Student: The target is the GST N-terminal domain of glutathione S-transferase U23 from Arabidopsis thaliana.

Target sequence: EEIILLDYWASMYGMRTRIALEEKKVKYEYREEDLSNKSPLLLQMNPIHKKIPVLIHEGKPICESIIQVQYIDELWPDTN

Starting minibinder: SRLRLFPYVKQNLAELVRIRFPGQVDILRKGDEVARLAANEGDLAALREAAARAEEVKRELDRAAEEEGVSPNVRRLLDEQRDRFREFIREVQ

All structures and binding outcomes here are computed predictions, and none has been measured.

The first trial is Q81->A in binder helix 5. Q81 lies against target M15 and hydrogen-bonds to target R18 and the W9 backbone. Any binding benefit?

Tutor: Yes, a predicted benefit, and this becomes the working design. A81 loses the hydrogen bonds and only grazes target M15, so its own contacts don't explain the gain. The binder shifts, perhaps settling better elsewhere.

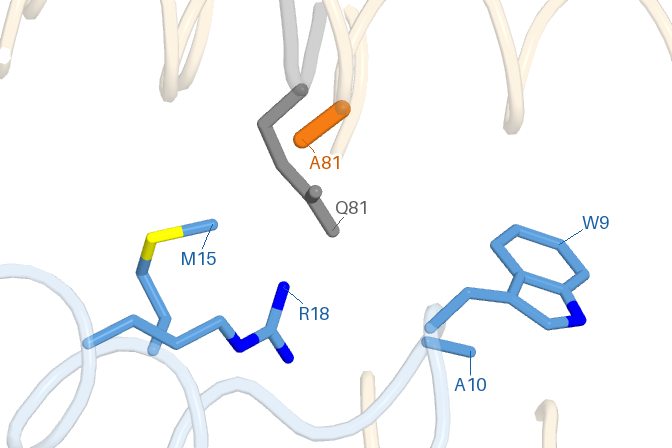
Q81->A near target W9, A10, M15 and R18, with the old side chain gray, the new one orange and target residues blue. Throughout, dashed lines are the polar contacts of just the one model drawn; some don't hold up in repeat predictions, and the text doesn't count them.

Student: Next come R2->E in helix 1 and F85->Y in helix 5. R2 brushes target E74, while F85 rests on target W9, A10 and M12. Is the pair enhancing, neutral or detrimental?

Tutor: Neutral in the prediction, so neither is kept. Y85 retains those contacts and hydrogen-bonds to the target's A10 backbone, while the backbone of E2 bonds to target E74. The new bonds may merely repay the cost of shedding water.

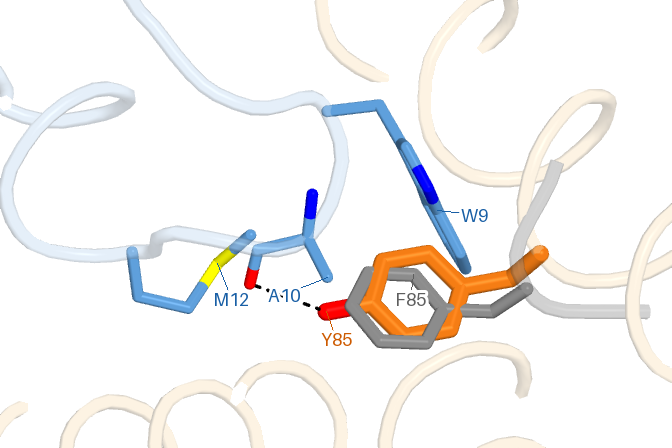
F85->Y beside target W9, A10 and M12.

Student: Would V9->P with R29->E hurt the binder's grip? V9, in a loop, touches target D73; R29, in helix 3, has no lasting target contact.

Tutor: No, the predicted grip improves slightly, and both are carried forward. Neither new residue holds the target, but binder L13 gains contact with target E23 and K24. Proline may stiffen the loop, though the changes aren't tested separately.

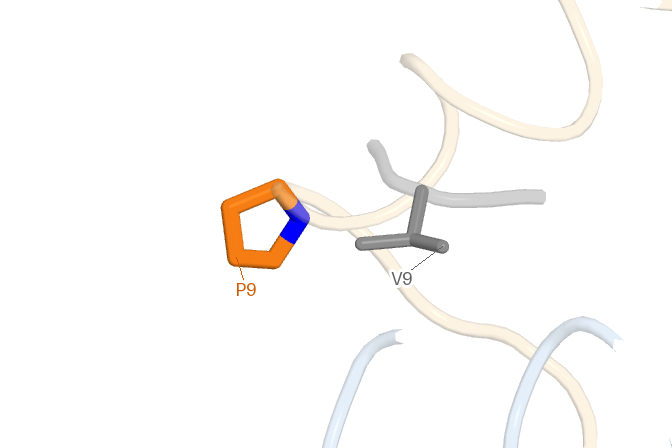
V9->P, with the old binder laid onto the new pose and no target residue close enough to draw.

Student: Should R4->Y, L28->V, S71->R and F88->Q go into affinity maturation? R4 skims target Q70 and E74, L28 contacts target M12 and Y13, S71 hydrogen-bonds to target E23, and F88 leans on target W9.

Tutor: No, they seem to undermine predicted binding severely and are dropped. No reliable bound arrangement emerges. Shortening L28 and removing the F88 ring plausibly strips away hydrophobic contact, but no single change can be blamed.

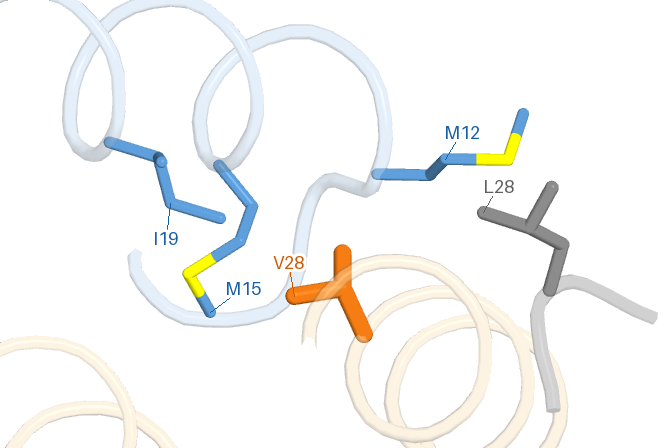
L28->V near target M12, M15 and I19, with the old binder laid onto the new pose.

Student: How do L13->W, F21->I, S71->K and N73->E affect the bound state? In the binder's loops, L13 touches target A20, E23, K24, V69 and D73, F21 covers target M15 and I19, and S71 bonds to target E23. N73, in helix 5, meets target E22.

Tutor: The modelled bound state is destabilised, so the working design stays. The binder moves, W13 lands on target M12, M15 and R16, and I21 loses contact. K71 bonds to the target's E23 backbone and E73 forms a salt bridge with target K25. Binder L28 leaves target M12 and Y13, so lost hydrophobic packing may outweigh the polar gains.

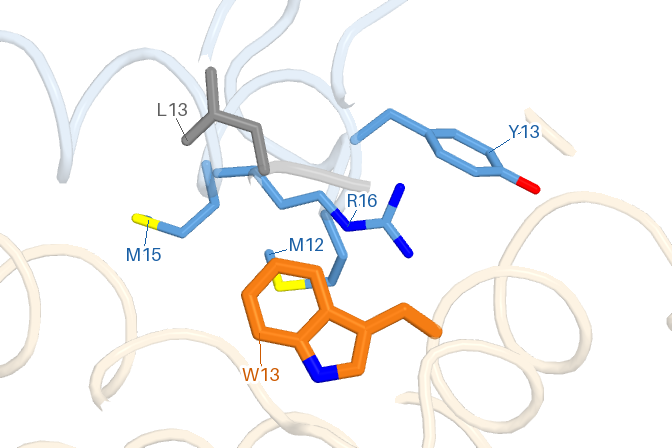
L13->W near target M12, Y13, M15 and R16, with the old binder laid onto the new pose.

Student: Q24, in binder helix 3, has no stable target contact. Does Q24->L help or hurt?

Tutor: It hurts predicted binding and is set aside. L24 reaches target M15, but the binder shifts: its L77 loses that methionine, and its V34 and V57 lose target A10 and M12, respectively. In this setting, the new contact seems to cost existing ones.

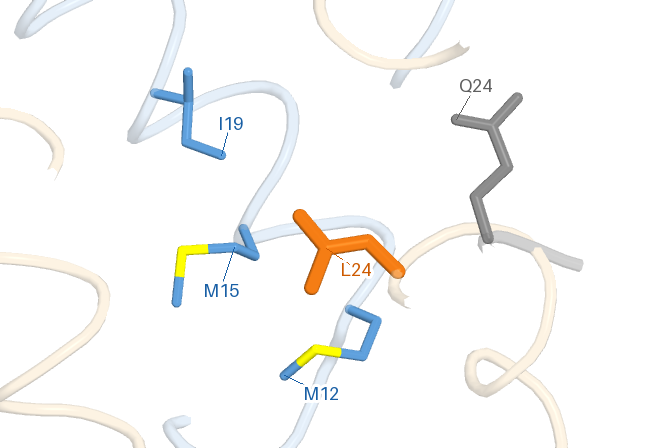
Q24->L near target M12, M15 and I19.

Student: Any binding benefit from combining P9->V, Q24->L, G31->M and A81->Q? P9 and Q24 have no lasting contacts. G31, in helix 3, grazes target A10 and M12, and A81 grazes target M15.

Tutor: Yes, a large predicted benefit, making this the working design. In a shifted pose, M31 sits against target A10 and M15, V9 meets target I67, and L24 brushes target I19. Q81 recovers its original hydrogen bonds and packing, while binder R20 gains a salt bridge to target E23.

Methionine plausibly fills space that glycine left empty, though its contribution isn't isolated. L24 and Q81 each fared worse in earlier comparisons, so their value may depend on their neighbours and the pose.

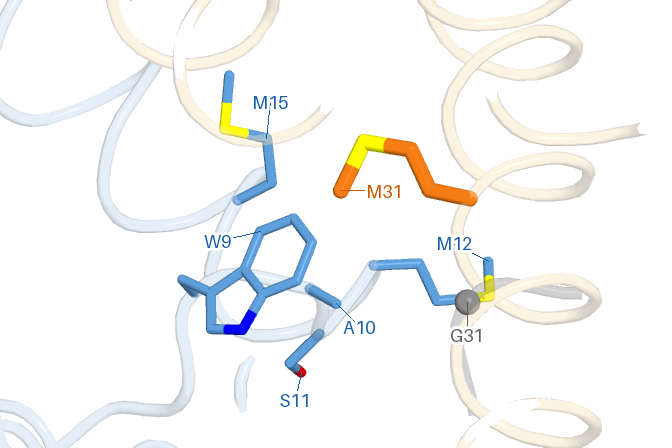
G31->M beside target W9, A10, S11, M12 and M15.

Student: How would you classify K10->F, L28->Q, A54->F and F85->Y: enhancing, neutral or detrimental? K10 and A54 don't engage the target. L28 lies on target M12 and M15, and F85 on target W9.

Tutor: Strongly detrimental in the prediction, and none is kept. The binder has no dependable placement. A polar glutamine probably suits the target's methionines poorly, although the other changes could contribute.

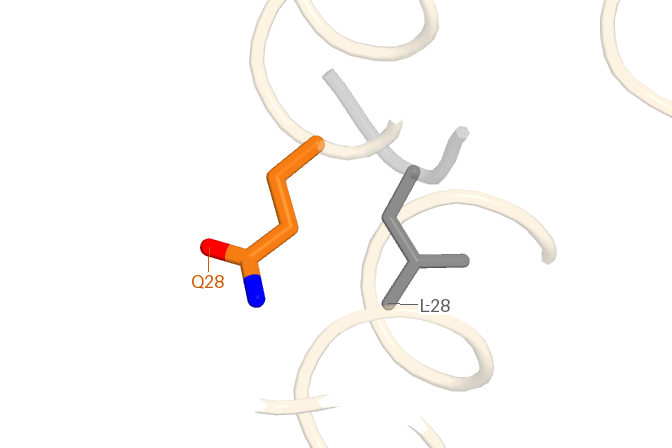
L28->Q, with the old binder laid onto the new pose and no target residue close enough to draw.

Student: D32, in binder helix 3, rests against target M12. Would D32->A hurt the grip?

Tutor: Yes, it is expected to weaken binding greatly, so D32 stays. A32 still touches target M12, but the binder moves, with its L16 losing target A20 and its V17 losing target R16 and I19. The local contact doesn't explain so large an effect.

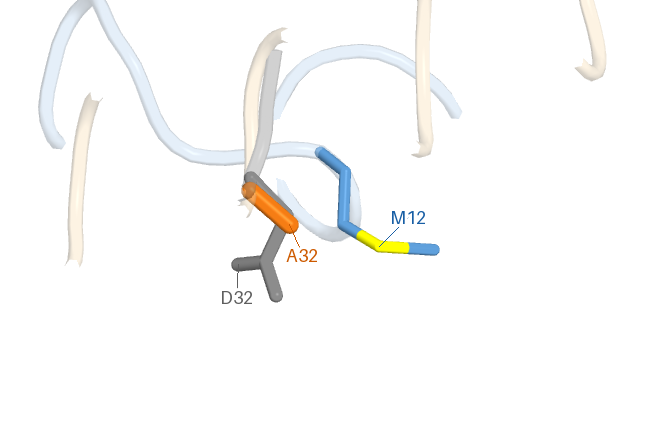
D32->A beside target M12.

Student: Should R84->K go into affinity maturation? R84, in binder helix 5, lies along target W9.

Tutor: It's optional, since predicted binding seems unaffected, and the working design keeps R84. K84 also lies on target W9, suggesting that either long, positive side chain can cover the ring.

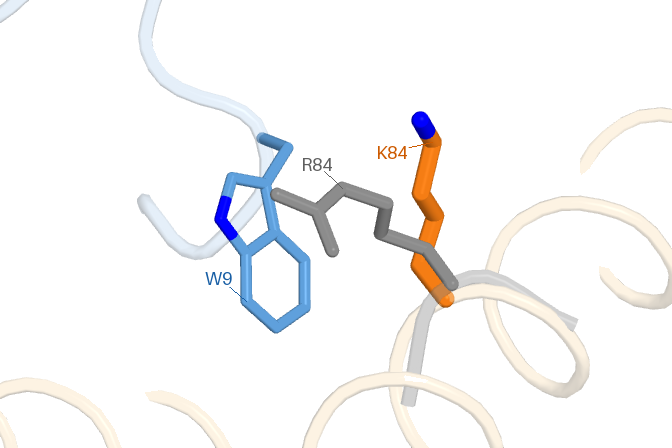
R84->K beside target W9.

Student: What do K10->F, E15->A, L16->R and L47->Q do to the bound state? K10 and L47 lack lasting target contacts. Loop residue E15 touches target V69, and L16, in helix 2, touches target A20 and D73.

Tutor: The computed bound state is slightly destabilised, so they aren't adopted. F10 finds target I66, while A15 loses contact. Binder R16 forms salt bridges with target D73 and D78 but sits near the target's positive K24. That repulsion, and a shift that pulls binder V17 off target R16 and I19, may offset the gains.

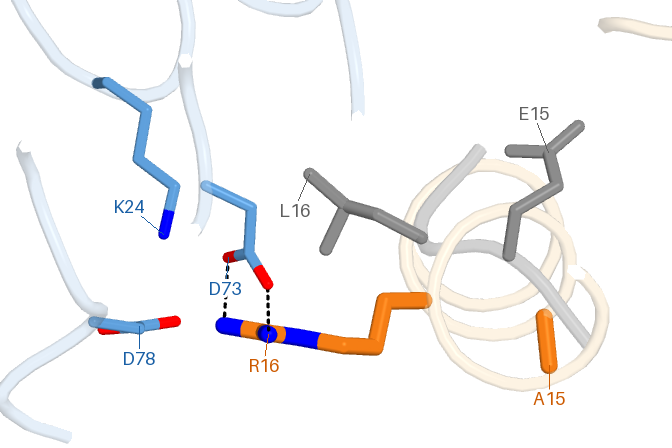
L16->R and E15->A with target K24, D73 and D78, the old binder laid onto the new pose.

Student: Do E15->M, S71->R, V74->K and L77->I help or hurt? E15 touches target V69 and S71 bonds to target E23. In helix 5, V74 contacts target E22 and E23, and L77 nestles among target M15, R18, I19 and E22.

Tutor: They hurt predicted binding badly and are discarded. R71 and K74 both form salt bridges with target E23, but the pose shifts, the binder's new M15 has no partner, and I77 loses target M15 and I19. Again, charge pairing seems a poor substitute for hydrophobic fit.

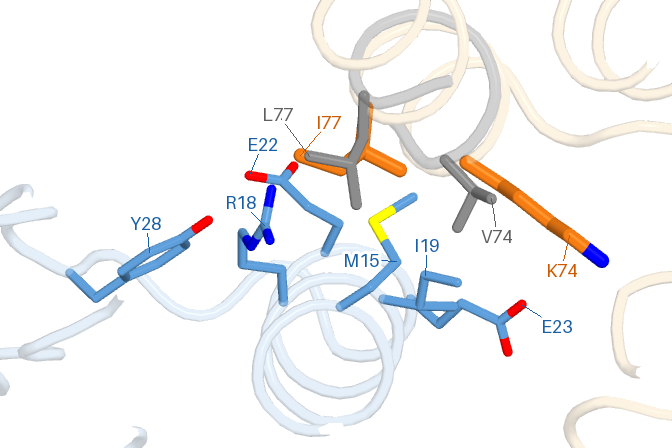
L77->I and V74->K near target M15, R18, I19, E22 and E23.

Student: Any binding benefit from L16->Q, M31->L, Q81->F and F85->Y? L16 touches target A20 and D73, M31 covers target A10 and M15, and F85 rests on target W9. Q81 lies against target M15 and bonds to target R18 and the W9 backbone.

Tutor: None. The set is a large predicted liability and is dropped. No trustworthy bound position emerges. Phenylalanine cannot make the side-chain hydrogen bonds of Q81, and the changes at 16 and 31 may loosen hydrophobic packing, but their shares can't be separated.

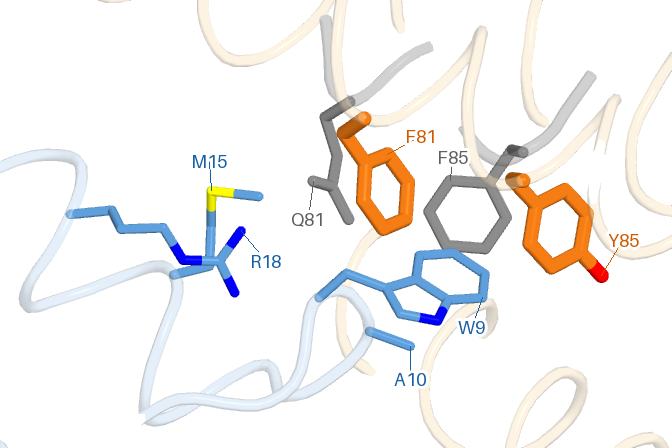
Q81->F and F85->Y near target W9, A10, M15 and R18.

Student: Is R2->E alone enhancing, neutral or detrimental? In the working design, R2 has no persistent target contact.

Tutor: Detrimental in the prediction, so R2 stays. E2 doesn't engage the target either, and although binder P7 and Y8 gain contacts, these don't explain the loss. The same change is neutral alongside F85->Y in an earlier design, so context may matter.

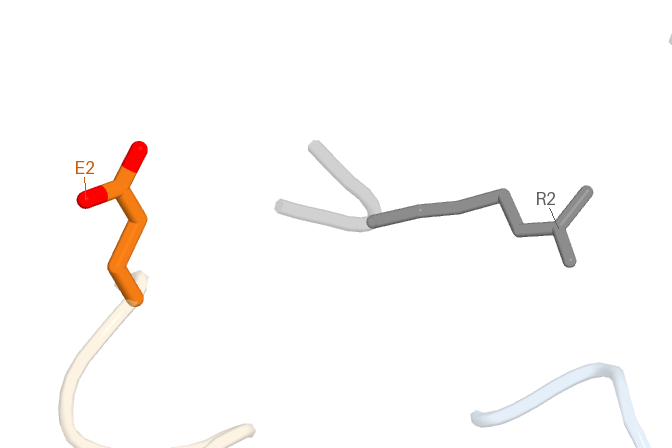
R2->E, with the old binder laid onto the new pose and no target residue close enough to draw.

Student: Which design comes out best overall?

Tutor: The one from the seventh trial, predicted to bind far better than the start, with a confidently modelled interface. It carries Q24->L, R29->E and G31->M, while V9 and Q81 are back as they began.

Final sequence: SRLRLFPYVKQNLAELVRIRFPGLVDILEKMDEVARLAANEGDLAALREAAARAEEVKRELDRAAEEEGVSPNVRRLLDEQRDRFREFIREVQ

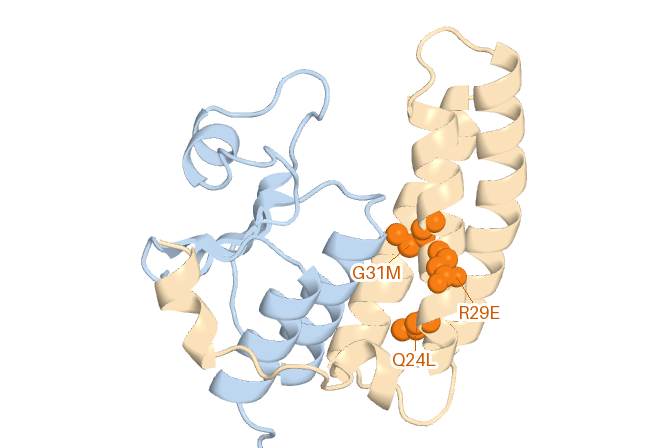
The whole final complex, with the target pale blue, the binder pale orange and side chains that differ from the start as orange spheres.

Student: So what does this target want from a binder?

Tutor: The predictions favor hydrophobic cover over target A10, M12, M15 and I19, supplied by binder V17, F21, L28, M31 and L77, with L16 against target A20. Target W9 suits the rings of binder F85 and F88 plus arginine or lysine at 84. In the final pose, binder Q81 bonds to target R18 and the W9 backbone, and binder R20 and S71 give target E23 polar partners. Keeping binder D32 and R2 is also favored, for reasons their contacts don't reveal.

The predictions disfavor shrinking the hydrophobic side chains, making them polar, or trading their fit for extra salt bridges, although that evidence comes from changes made in groups.